User: The target is a DUF1330 domain-containing protein from Salinibacterium.

Target sequence: MIISCCVLFWAHPGLEADLSRYIDTVVDLEIEHGATVRYRGLTDATDDQPLEVHILEFPNEDMLSNFMGDERRVTMDPERQRVIAKIEIMQLTRQPVPAPRAPELPEPELPESELTR

Starting minibinder: RRAENAILYVFLDGKVTAFPSSDDGTSFVRAFVKIYKKAQKEGKTLDLYIRDEDGELVYFELKPRRR

Modelled complex:
């Protein structure tokens, strides 16, 4: 059974770069254990917003458990505790895309190139 | 580097908002967090779609937390 989740990471003030490096390392390790990063959003972390928002999936619970037990991840636990002010993990439920077609999905807004050419 | 060219679509109250992944994007993720917090406060399910750079579409439900 696919394990799908959305993760929000908050940095302590002044530790945003350290958190970003920690997250990059963790993402590499998750991918090594078969994870797919479906979405990764970055912020400027102002106004108590998270630094990063991820949506990721592991193919099954065993591969998630293998990641959680990886000695490299375990060794990074002091760094995780130092740089993460708050973490929120939300379980997502993977669903079939509605038939006969997906709902209409808008084009994303184009922040600047559409307006200034 | 690890940025995907994926687009996240969030549905709430019959309204859809699109959030591309970006190396320097900030305001899109901030808007997502606001939508997420509103849905949690109101006890509503978000419908999430992600379209990857190959055009593949996946769909998730994000249910509000209840005990």
């Amino acid at each position: 059974m696919i394990i799908s989740c959305c993760v929000l990471f908050w940095a302590h003030p002044g530790l945003e770069a350290d958190l970003s490096r920690y997250i990059d390392t963790v993402v590499d390790l998750e991918i090594e254990h078969g994870a797919t990063v479906r979405y990764r959003g970055l912020t400027d972390a102002t106004d108590d917003q998270p630094l990063e928002v991820h949506i990721l999936e592991f193919p099954n619970e065993d591969m998630l458990s293998n990641f959680m037990g990886d000695e490299r991840r375990v060794t990074m636990d002091p760094e995780r505790q130092r740089v993460i002010a708050k973490i929120e993990i939300m379980q997502l439920t993977r669903q079939p895309v509605p038939a006969p077609r997906a709902p209409e999905l808008p084009e994303p807004e184009l922040p600047e190139s559409e307006l200034t050419r | 580097r690890r940025a995907e060219n994926a687009i996240l679509y969030v549905f709430l109250d019959g309204k859809v908002t699109a959030f591309p992944s970006s190396d320097d994007g900030t305001s899109f993720v901030r808007a997502f967090v606001k939508i997420y917090k509103k849905a949690q406060k109101e006890g509503k399910t978000l419908d999430l779609y992600i379209r990857d750079e190959d055009g593949e579409l996946v769909y998730f439900e994000l249910k509000p937390r209840r005990r």

All structures and effects here come from predictions, not measurements, and real binding may differ.

What do the binder mutations F19->V and S22->G do?

Expert: This variant is predicted to bind better and becomes the baseline. On binder strand 2, valine gives up most of F19's packing against target Y39, while loop residue G22 gains a backbone hydrogen bond with target R40. Glycine's flexibility may let the loop approach, though neither mutation is tested alone.

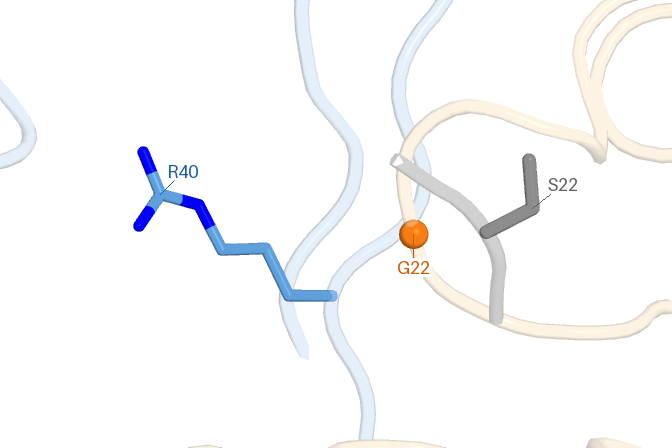
S22->G near target R40, with old side chains gray, new ones orange and target residues blue. Here and below, any dashes link polar atoms that lie close in one sampled model; the text counts only contacts that most of the models share.

User: What about R51->E with L57->K?

Expert: It is predicted to bind worse than the baseline. On strands 3 and 4, both positions lose touch with target L105, which L57 rests against and R51 only grazes. Lysine probably suits that hydrophobic spot poorly.

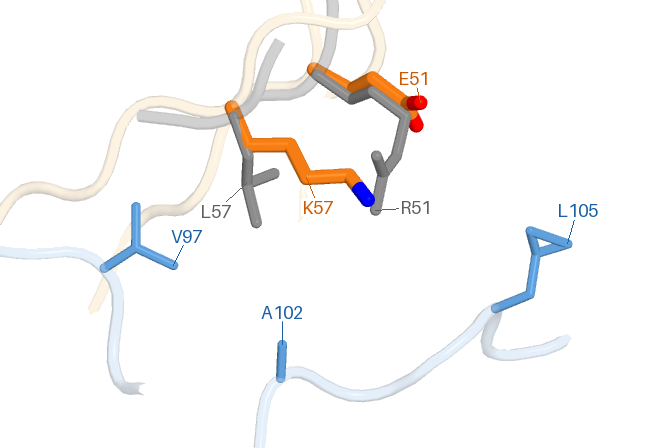
L57->K and R51->E with target V97, A102 and L105.

User: And S21->A with T26->K?

Expert: The pair is predicted to bind better, so both join the baseline. Loop position 21 stays against target Y39, while position 26 on the helix shifts from target T43 and D44 to L42 and T43. Binder V29 also picks up target L42. Lysine's long stem may improve packing, but the credit cannot be divided.

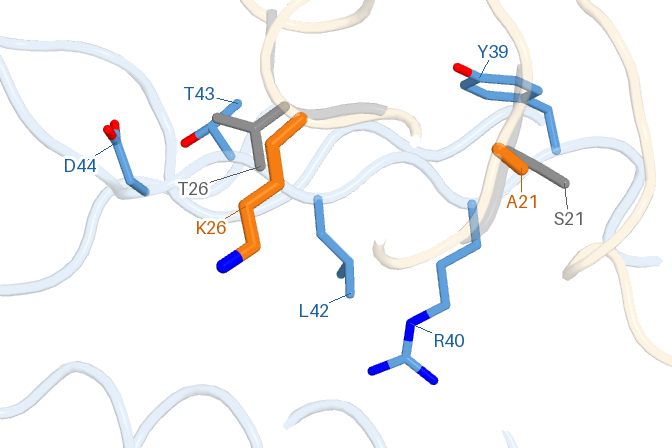
T26->K and S21->A with target Y39, L42, T43 and D44.

User: How do R30->S and R65->L fare?

Expert: Predicted binding gets worse. From the helix, R30 forms salt bridges with target D44, D47 and E114 and hydrogen bonds with T46, all lost with the short, neutral serine. In the binder's tail, L65 keeps target M90 but drops a hydrogen bond to the I89 backbone. Either loss could contribute.

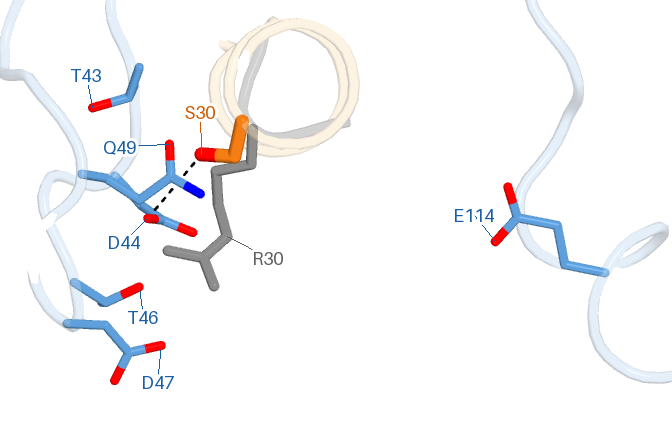
R30->S with target D44, T46, D47 and E114.

User: What if F28->H accompanies R30->L?

Expert: That variant is predicted to bind worse. Helix residue F28 lies against target P108, E109 and L110, whereas histidine finds no lasting partner. L30 still meets target T43 and Q49, but a hydrocarbon side chain cannot replace arginine's polar bonds.

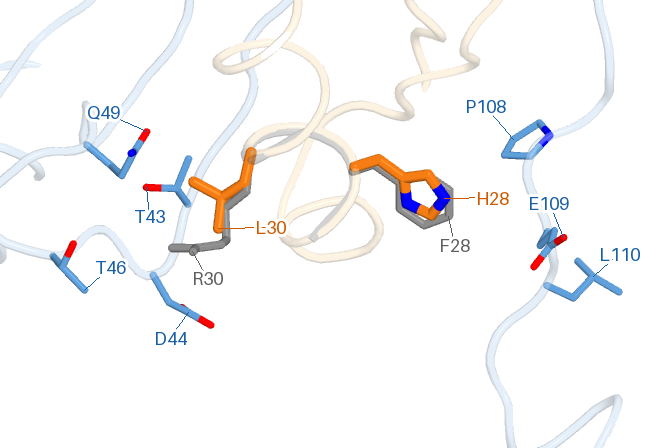
R30->L and F28->H with target T43, Q49, P108 and L110.

User: What happens with V19->I and F60->L?

Expert: The design is predicted to bind worse. On strand 4, F60 spans target S4, I55, E57, L92 and R94. Leucine reaches only the last two, suggesting that it underfills the site. Position 19 also loses its backbone hydrogen bond to target Y39.

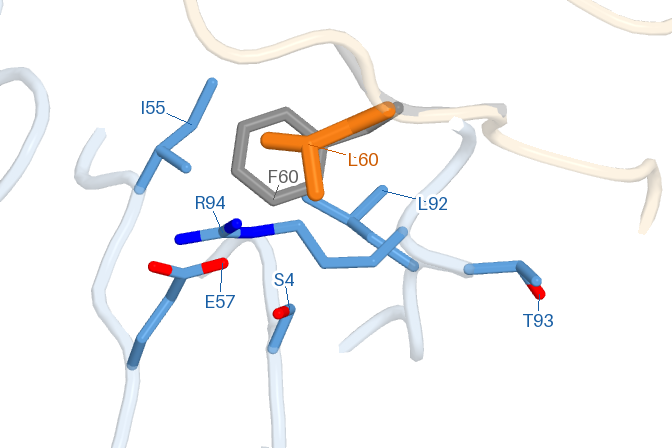
F60->L with target S4, I55, E57, L92 and R94.

User: And F32->V with F60->S?

Expert: This one is predicted to bind far worse. No reliable bound arrangement emerges, so its contacts are unknown. In the baseline, helix residue F32 covers target V53, and F60 covers the patch around target I55 and L92. Removing both rings plausibly hollows out the hydrophobic center of the interface.

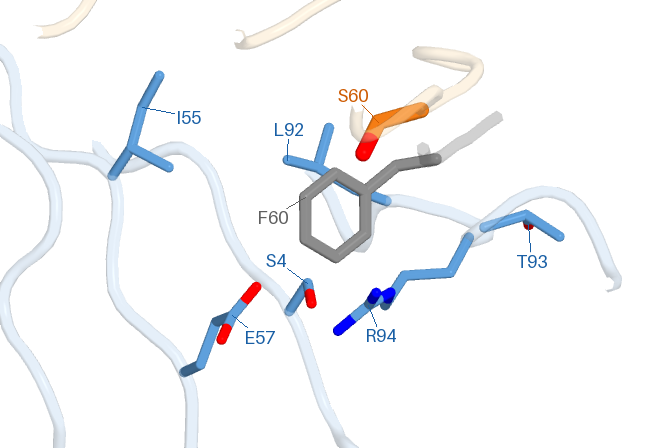
F60->S with target S4, I55, E57, L92 and R94.

User: How about V19->W and G22->Q?

Expert: Binding is predicted to be far worse. Binder positions 19 and 20 lose their backbone hydrogen bonds to target Y39. G22 only brushes target R40 in the current baseline, and glutamine makes no stable contact. The added bulk may keep this stretch of backbone from settling against the target.

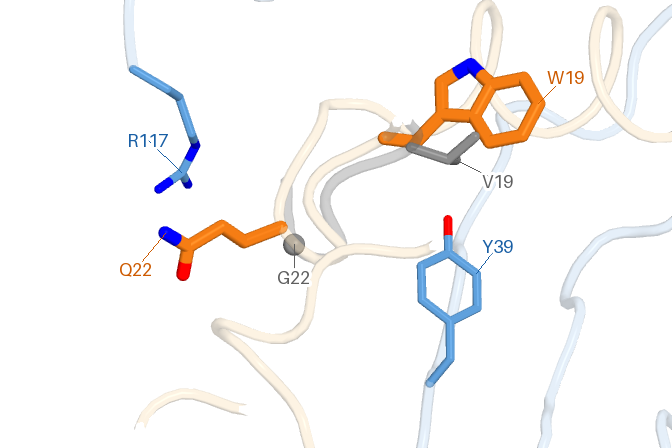
V19->W and G22->Q with target Y39 and R117.

User: What comes of F28->V plus R30->H?

Expert: Together they are predicted to bind far worse. V28 loses the ring's hold on target P108 through L110, and H30 retains only target Q49. The helix appears to lose a hydrophobic anchor and a charged one at once.

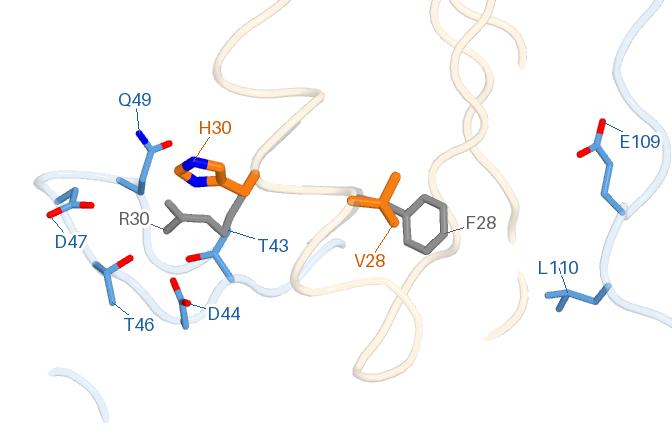
R30->H and F28->V with target D44, D47, Q49, E109 and L110.

User: Suppose G22->S and K26->T restore two starting residues?

Expert: The reversion is predicted to bind worse. S22 has no consistent partner, and T26 trades target L42 for D44 again. This supports a benefit from G22, K26 or both, without separating them.

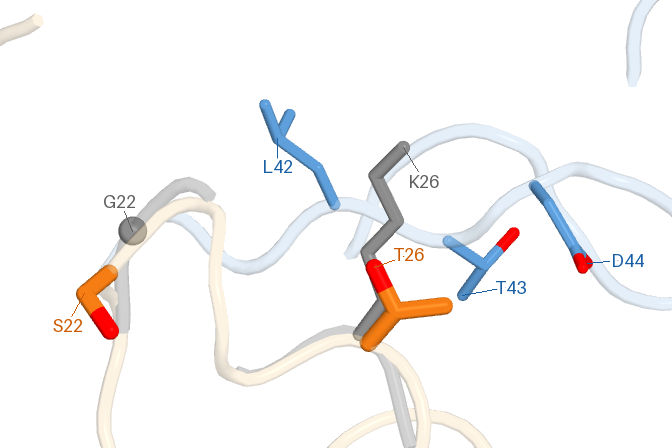
K26->T and G22->S with target L42, T43 and D44.

User: What do R30->Y and Y59->M do?

Expert: They give worse predicted binding. Y30 hydrogen bonds with target D44, A45 and T46 but forms no salt bridges. On strand 4, M59 preserves backbone pairing with target Q95 while losing V97 and P98. The missing charge, the missing ring at 59, or both may be responsible.

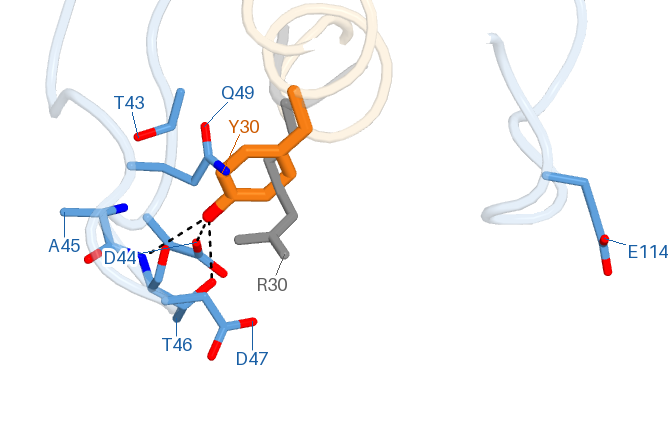
R30->Y with target D44, A45, T46 and D47.

User: And R30->S paired with Y36->W?

Expert: This variant is predicted to bind worse too. S30 engages only target Q49. Further along the helix, W36 still sits against target L8 and M90, but packing replaces tyrosine's hydrogen bond to target E88. Since serine again removes the salt bridges, tryptophan's own effect is unclear.

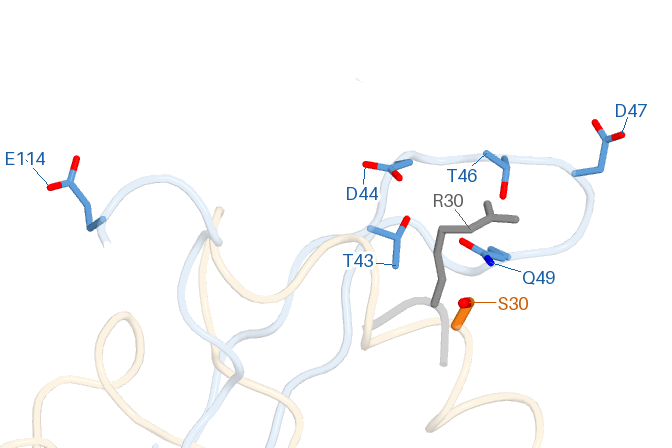
R30->S with target D44, D47, Q49 and E114.

User: What about L48->D with I50->L?

Expert: The prediction is far worse binding, with no dependable placement of the binder. In the baseline, these strand 3 residues face target I55, with I50 also against R38 and L48 skimming L92. Burying aspartate there would probably be costly and might disturb the binder's fold, though leucine's different branching at 50 could matter too.

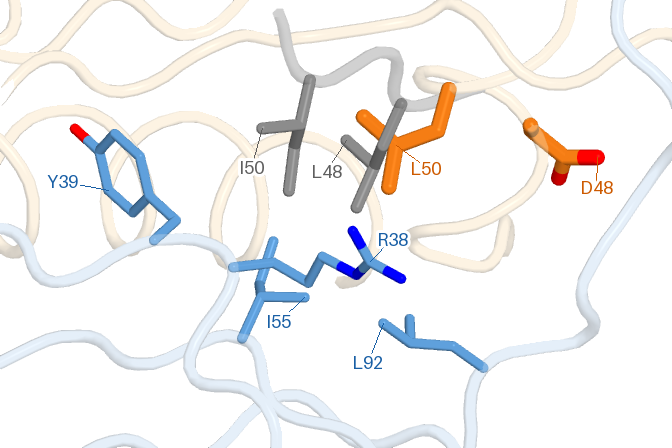
I50->L and L48->D laid onto the earlier design's pose, with target R38, Y39, I55 and L92.

User: How does D23->K with R30->W compare?

Expert: It is predicted to bind worse than the baseline. Helix position 23 just grazes target L42 either way. W30 keeps only target Q49, so the lost salt bridges and hydrogen bonds are the likelier cause.

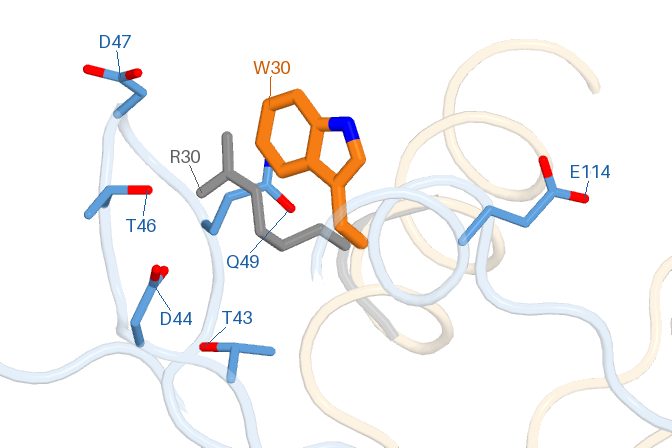
R30->W with target D44, D47, Q49 and E114.

User: And I50->W with K63->M?

Expert: That design is predicted to bind far worse. W50 still meets target R38 and I55, and position 63 on strand 4 remains marginal to target M90. Binder Y49 loses target P98 and the binder's N-terminus rearranges, but the contacts do not readily explain so large a drop. Tryptophan may crowd the site.

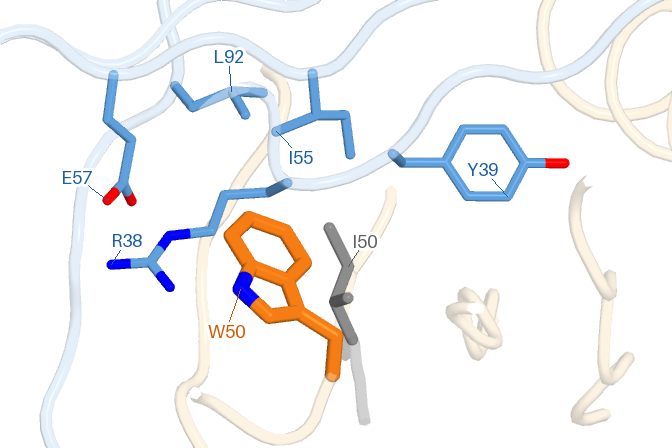
I50->W with target R38, Y39, I55, E57 and L92.

User: What do S27->V and V58->Q change?

Expert: Predicted binding is worse. On the helix, V27 keeps target L110 and adds E114. On strand 4, Q58 exchanges packing against target R38 for a hydrogen bond to R94. Elsewhere, binder L8 loses target I55, and binder R30 loses target T43 and its bridge to D44. These losses may outweigh the gains.

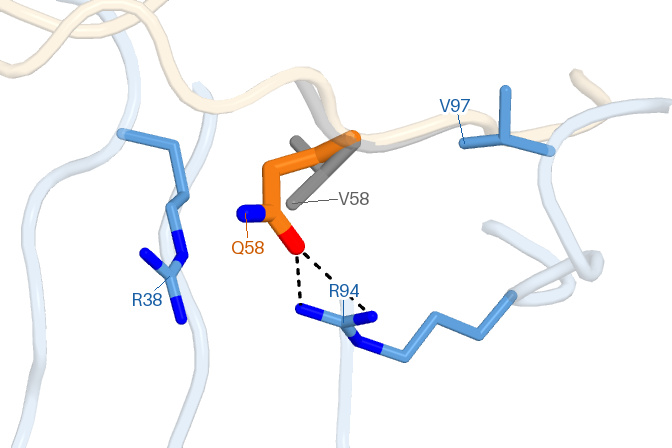
V58->Q with target R38, R94 and V97.

User: Which design comes out best overall?

Expert: The baseline carrying F19->V, S21->A, S22->G and T26->K, which is predicted to bind far better than the start, with a confidently modelled interface.

Final sequence: RRAENAILYVFLDGKVTAVPAGDDGKSFVRAFVKIYKKAQKEGKTLDLYIRDEDGELVYFELKPRRR

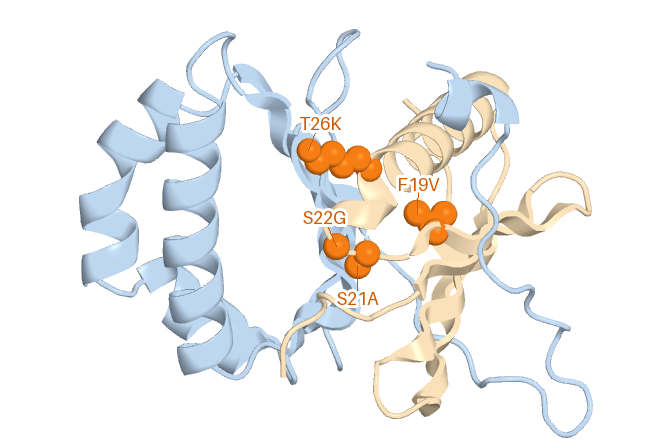
The final complex, with the target pale blue, the binder pale orange and side chains that differ from the start as orange spheres.

User: What does this target want from a binder?

Expert: The predictions favor a closely fitted hydrophobic center: binder F60 and I50 over target I55, F32 against target V53, and a nonpolar residue at 48. Around it, they favor aromatic F28 and Y59 against the target's proline-rich tail, with binder positions 59 and 61 pairing backbones with target Q95 and T93.

Binder R30 suits the acidic target residues D44, D47 and E114. Every variant replacing it is predicted to bind worse, although each carries a second mutation. Small residues at binder positions 19, 21 and 22 are favored near target Y39 and R40, along with lysine at 26.

Because all mutations come in pairs, these preferences are inferences. They argue against shrinking the aromatic anchors, removing the charge at 30, putting charge at 48 or 57, and adding bulk at 19, 22 or 50.